Client: The target is bacterial 4-oxalocrotonate tautomerase: MPHVIVKMFEGRSEEQKQALAAEVTKALMSALGSTESSISVAIQDVPKDDWTDKVYVPDIQGQPELIYKKPGYDPFK

The starting nanobody, numbered sequentially along its chain, is: QLQLVESGGGLVQAGGSMRLSCAASRNIKYYRVGWHRQAPGKQRELVAKILIDVPEMADSVKGRFTISRDNTKNTVYLQMNSLKVEDTAVYYCAALPFPKWKTYWGQGTQVTVSS

Backbone model:
């Protein structure tokens, strides 16, 4: 039963968030064979000034073994 | 406000085919859209649903019915083949937008399968 948490900068419209949730759900159905009803998608807005401290450091830099696609940016460079 | 209008129902002999259409008043690309049916004296049951272009079919119709969509016409289709008398029901189109949980329903179209 996949659960996806998307963290992203604030400012996307509700229509964009609806589209994103639908596309993520489809991707999991296609890649994993999961049923639509078994999937949940959460979308979390993060203020731009909080990104490094609340997302990059704890979730990306701090969890390297979980990263299947690395970011092309580094906020410390 | 989303409005859904079903069409294509009617009388058909067992073994025959029929295509139902569900036309939406606005773009429903990212809505989960489904067909439900209600036979006399029975509860409404899900027949098929589609998210974007990924269908899921109920076991009772798998292999006989298919669901598809045409986003240029804001329309979802139910192709019904090898129809049986037990497929006789009122068929309803339903659409559910993410993240909202309110389901929009059409008024239904009657399908009658005679032996």
């Amino acid at each position: 039963m996949p659960h996806v948490i998307v963290k992203m900068f604030e400012g996307r419209s509700e229509e964009q968030k609806q589209a994103l949730a639908a596309e993520v759900t489809k991707a999991l159905m296609s890649a994993l064979g999961s049923t639509e009803s078994s999937i949940s998608v959460a979308i979390q807005d993060v203020p731009k000034d909080d990104w490094t401290d609340k997302v990059y450091v704890p979730d990306i830099q701090g969890q390297p073994e979980l990263i299947y696609k690395k970011p092309g940016y580094d906020p410390f460079k | 406000q989303l409005q859904l209008v079903e069409s294509g129902g009617g009388l058909v002999q067992a073994g025959g085919s029929m295509r139902l259409s569900c036309a939406a008043s606005r773009n429903i690309k990212y809505y989960r859209v489904g067909w439900h049916r209600q036979a006399p004296g029975k509860q409404r049951e899900l027949v098929a649903k589609i998210l974007i272009d990924v269908p899921e079919m109920a076991d009772s119709v798998k292999g006989r019915f298919t669901i598809s969509r045409d986003n240029t016409k804001n329309t979802v289709y139910l192709q019904m083949n090898s129809l049986k008398v037990e497929d006789t029901a009122v068929y309803y189109c339903a659409a559910l937008p993410f993240p909202k949980w309110k389901t929009y329903w059409g008024q239904g179209t009657q399908v009658t399968v005679s032996s």

Consultant: All structures and binding outcomes here are predicted by computation, not measured.

Client: The first mutant is D53E+V54K, in CDR2. Binder D53 forms a salt bridge with target K26, while V54 rests against target K26 and M29.

Consultant: It ranks far lower than the start, our template, and has no reliable binding pose. A lysine beside target K26 may be repelled, though either swap could be responsible.

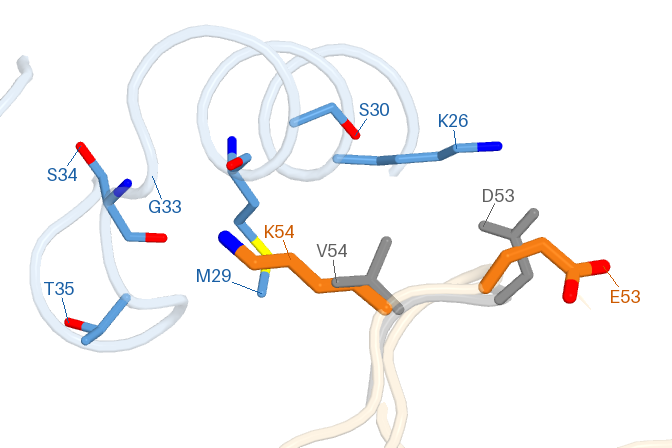
D53E+V54K overlaid on the template's pose near target K26 and M29, with old side chains gray, new ones orange and target residues blue. Only one of the repeated predictions is pictured each time, with dashes for its possible hydrogen bonds; the text follows the consensus of the predictions, so the two can differ.

Client: What about K29E in CDR1? That lysine has no steady target contact.

Consultant: Predicted affinity decreases, and the pose is uncertain. No lost contact explains this, though the new negative charge might repel target E23.

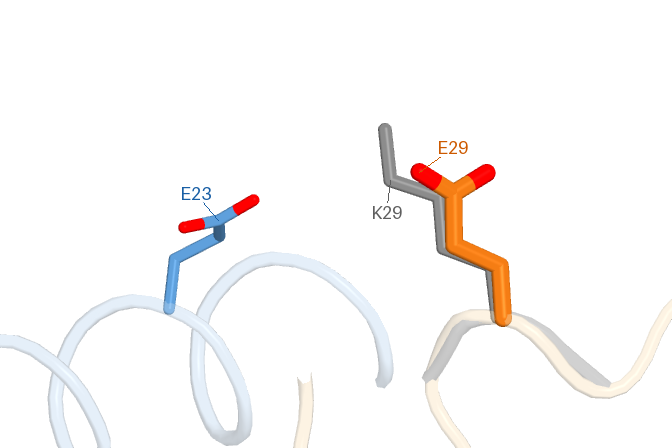
K29E overlaid on the template's pose, with target E23.

Client: E56Y replaces a CDR2 glutamate that touches target M29 and hydrogen-bonds to the backbone of target E36, despite their like charges.

Consultant: It comes out behind in the prediction, without a dependable pose. Removing the repulsion apparently does not make up for disturbing the glutamate's fit and hydrogen bond.

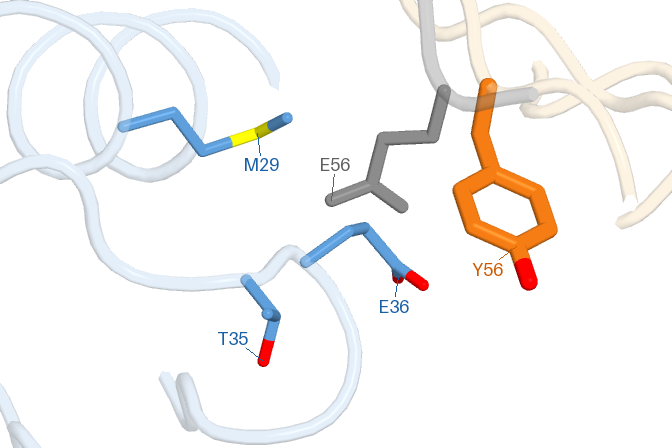
E56Y with target M29, T35 and E36.

Client: And V54K+P97T? The valine lies against target K26 and M29, and P97, in CDR3, only grazes target Q18.

Consultant: This is a much poorer predicted binder, with no settled placement. Suspicion falls again on lysine at 54, although it is not tested alone.

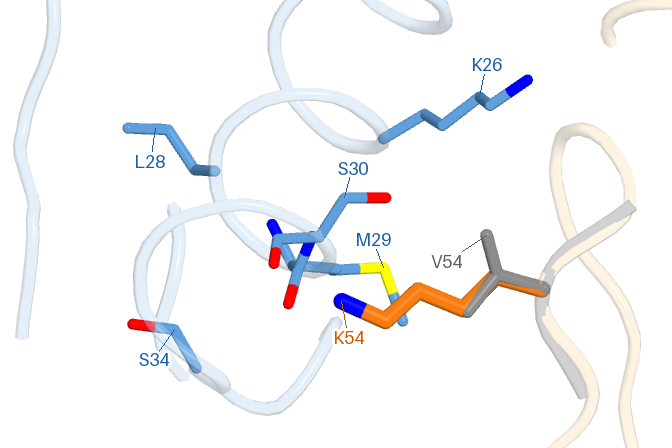
V54K overlaid on the template's pose near target K26 and M29.

Client: Y30F+P97R changes that same proline along with Y30 in CDR1, which covers target A19, A22 and E23 and hydrogen-bonds to E23.

Consultant: The pair ranks lower, and its contacts are unclear. Phenylalanine keeps the ring but lacks the hydroxyl, so the missing hydrogen bond is a plausible cause, though this mutant cannot separate the swaps.

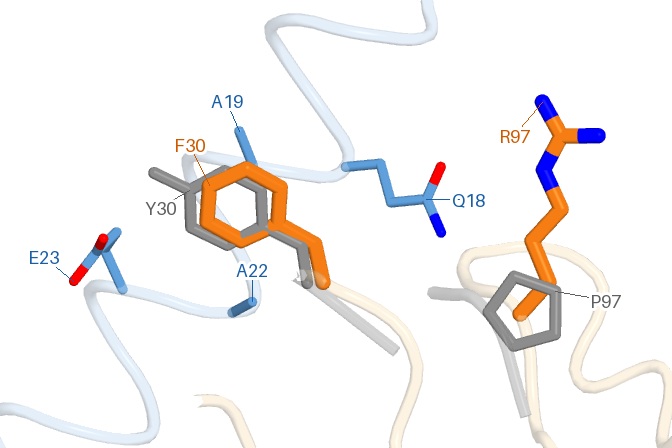
Y30F+P97R with target Q18, A19, A22 and E23.

Client: What does Y30L do on that same target patch?

Consultant: Predicted affinity decreases sharply, and no clear pose emerges. Leucine is hydrophobic but offers neither a hydroxyl nor a flat ring, which probably suits the helix surface left open by the target's small alanines.

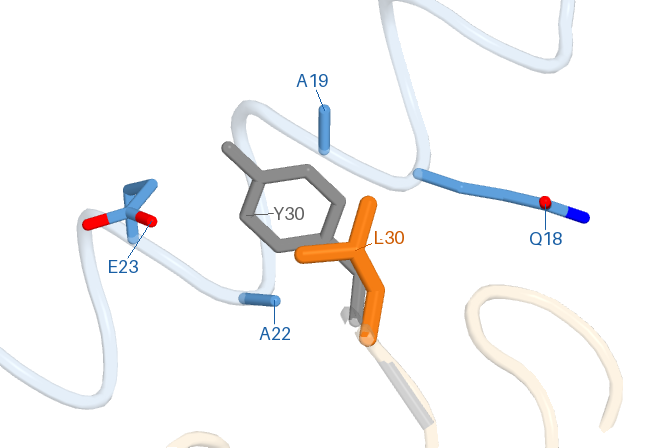
Y30L with target A19, A22 and E23.

Client: F98H changes the CDR3 phenylalanine that sits on target A21 and A22.

Consultant: It comes out far behind in the prediction and cannot be placed reliably. Histidine is smaller and more polar, likely a poor cover for two methyl groups.

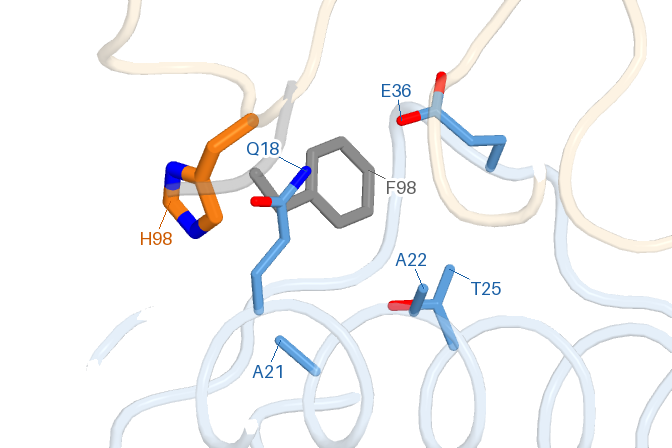
F98H overlaid on the template's pose near target A21 and A22.

Client: P55E+F98Y alters that ring too, plus a CDR2 proline with no steady target contact.

Consultant: It ranks about level, so the template stays. Y98 keeps target A21 and A22 and also reaches T25, while binder E55 makes no lasting contact. The site seems to tolerate a hydroxyl when the six-membered ring remains.

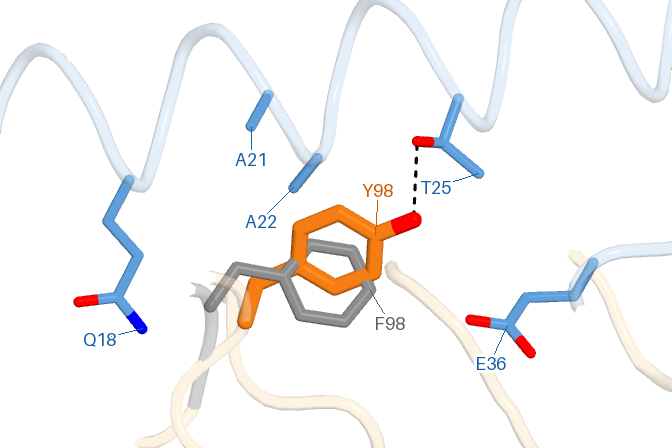
F98Y with target A21, A22 and T25.

Client: How about Y31D? This CDR1 tyrosine only brushes target Q18.

Consultant: The mutant ranks far lower, with no trustworthy pose. So light a contact does not explain the drop. Perhaps the ring supports the binder's own loops.

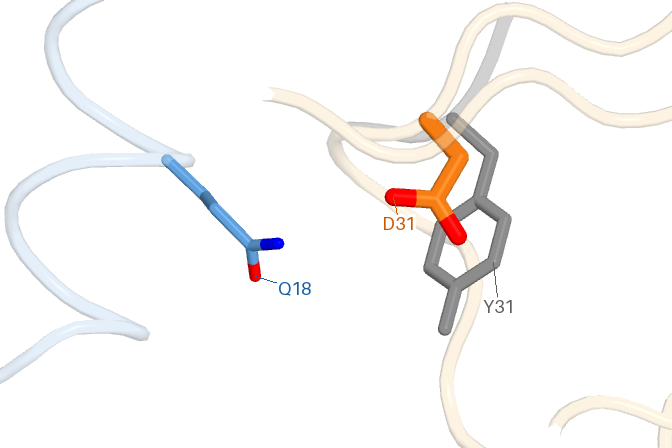
Y31D with target Q18.

Client: V54G removes the side chain that meets target K26 and M29.

Consultant: It is a far poorer predicted binder, and its placement is unresolved. Valine probably supplies useful nonpolar contact with the methionine and the lysine's hydrocarbon stem. Glycine may also loosen the loop.

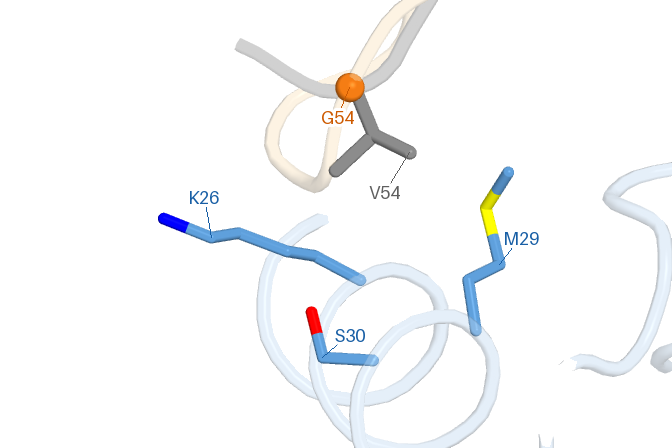
V54G overlaid on the template's pose near target K26 and M29.

Client: Y30A leaves just a methyl group where the tyrosine covers target A19, A22 and E23.

Consultant: Predicted affinity decreases steeply, with no convincing pose. Alanine presumably gives up both the ring's packing and the hydrogen bond, in keeping with the leucine result.

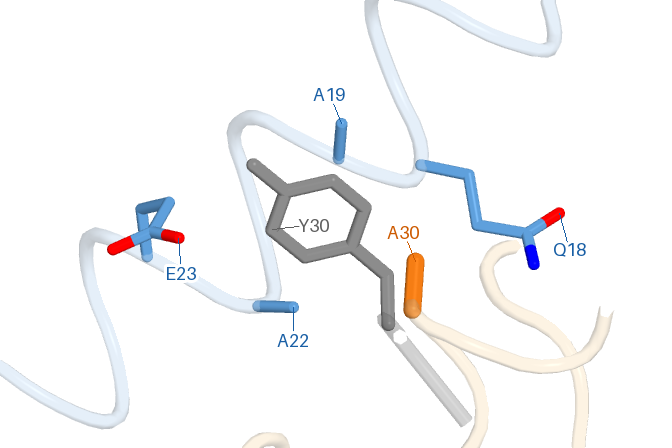
Y30A with target A19, A22 and E23.

Client: Next is M57Y+P99V. M57, in CDR2, has no steady target contact, and P99, in CDR3, leans on target Q18.

Consultant: It comes out ahead in the prediction and becomes the template. V99 contacts target E14 and Q18, with a backbone hydrogen bond to Q18, while Y57 makes no steady contact. The close approach of binder E56 to target E36 also disappears. Replacing proline frees a backbone NH and may let the loop settle, but either swap could supply the gain.

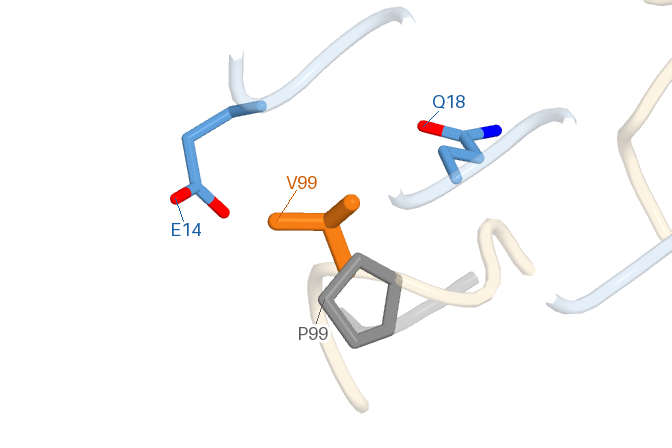
P99V with target E14 and Q18.

Client: On that template, what about P97R alone? The proline just skims target Q18.

Consultant: Predicted affinity increases, so R97 joins the template. The arginine itself hardly touches Q18, but binder Y30 and F98 gain backbone hydrogen bonds to it. Meanwhile F98 loses a contact with target T25, and binder E56 is again near target E36. The benefit looks indirect, perhaps through a change in loop shape. It also points to Y30F as the likelier liability in Y30F+P97R, although the template differs.

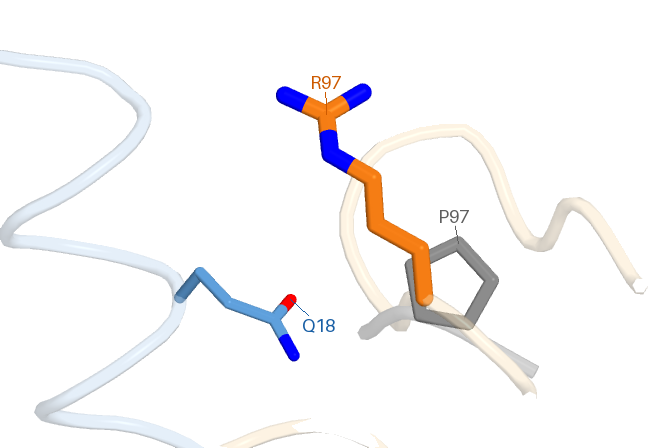
P97R with target Q18.

Client: V54R+V99R replaces two valines. V54 contacts target K26 and M29, and V99 meets target E14 and Q18, with its backbone bond to Q18.

Consultant: This ranks far below the template and lacks a credible pose. Arginine at 54 may be repelled by target K26, and either long side chain could crowd its site. Their effects cannot be separated.

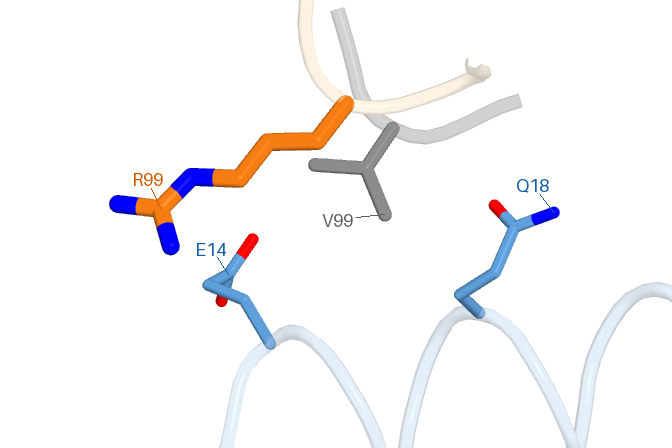
V99R overlaid on the template's pose, with target E14 and Q18.

Client: And E56H? The glutamate now touches target M29 and T35, and still bonds to the backbone of the like-charged E36.

Consultant: It falls far behind in the prediction, leaving the contacts uncertain. As with tyrosine, a ring seems unable to reproduce the glutamate's flexible reach to the target backbone.

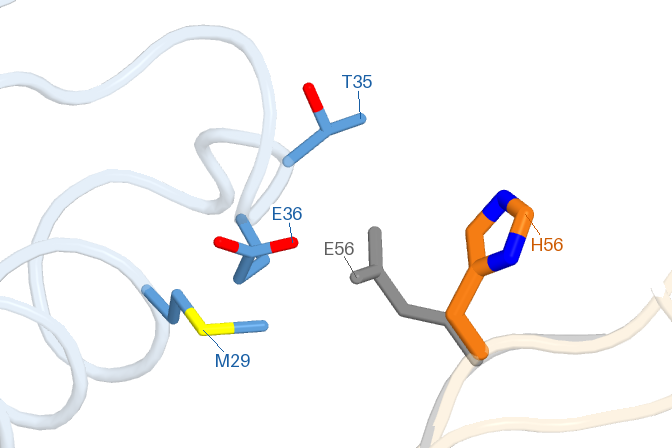
E56H with target M29, T35 and E36.

Client: How does V54G fare on the current template, where the valine still meets target K26 and M29?

Consultant: Predicted affinity again decreases greatly, with no firm pose. The swaps carried forward apparently cannot compensate for losing this packing.

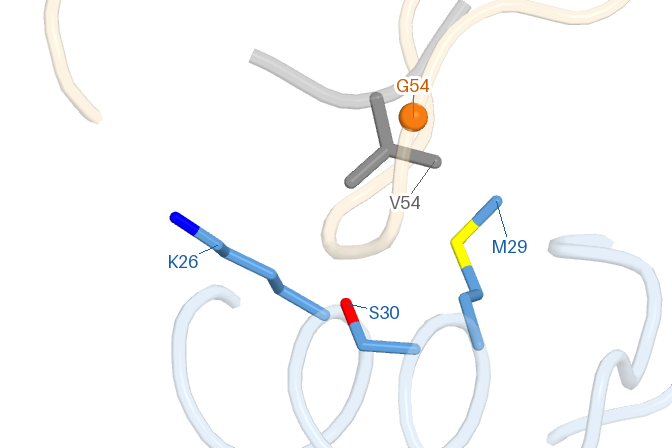
V54G overlaid on the current template's pose near target K26 and M29.

Client: R97Q replaces the arginine that lightly touches target Q18.

Consultant: Predicted affinity is essentially unchanged, and the template keeps R97. Glutamine touches Q18 just as lightly, suggesting that removing proline matters more here than adding positive charge.

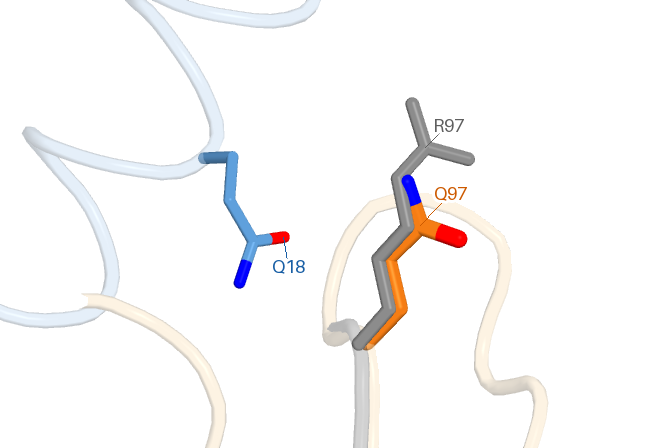
R97Q with target Q18.

Client: Which design ranks highest overall?

Consultant: The one carrying M57Y+P97R+P99V. It is a far better predicted binder than the start, with moderate confidence in its modelled interface: QLQLVESGGGLVQAGGSMRLSCAASRNIKYYRVGWHRQAPGKQRELVAKILIDVPEYADSVKGRFTISRDNTKNTVYLQMNSLKVEDTAVYYCAALRFVKWKTYWGQGTQVTVSS

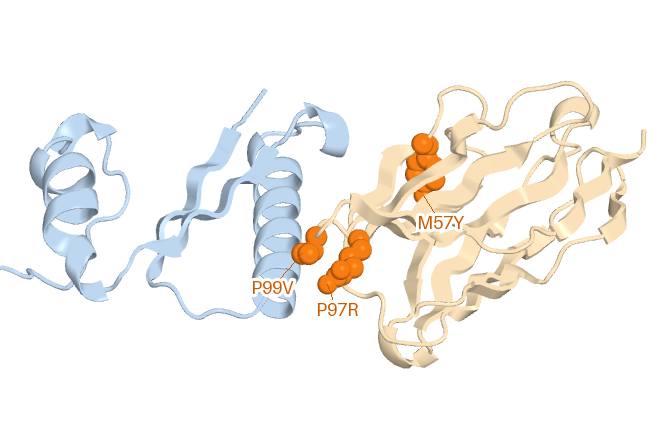
The final complex, with the target pale blue, the binder pale orange and the side chains of M57Y+P97R+P99V as orange spheres.

Client: So what does this target want from a binder?

Consultant: The predictions favor aromatic rings over the target's alanine-rich helix: tyrosine at binder position 30, bonding to target E23, and phenylalanine or tyrosine at 98. Further along, they favor a compact hydrophobic valine at 54 against target K26 and M29, and glutamate at 56 reaching the backbone of target E36.

In the model, binder L51 and I52 add nonpolar packing, D53 pairs with target K26, and binder R32 and K49 pair with target E36, though none is varied alone. In CDR3, the favored designs have arginine or glutamine at 97 and valine at 99, with backbone hydrogen bonds to target Q18. The valine's contribution remains entangled with that of Y57.

The predictions argue against small or aliphatic residues at 30, histidine at 98, tyrosine or histidine at 56, and acidic swaps at 29 or 31. At 54 they disfavor glycine and probably positive charge.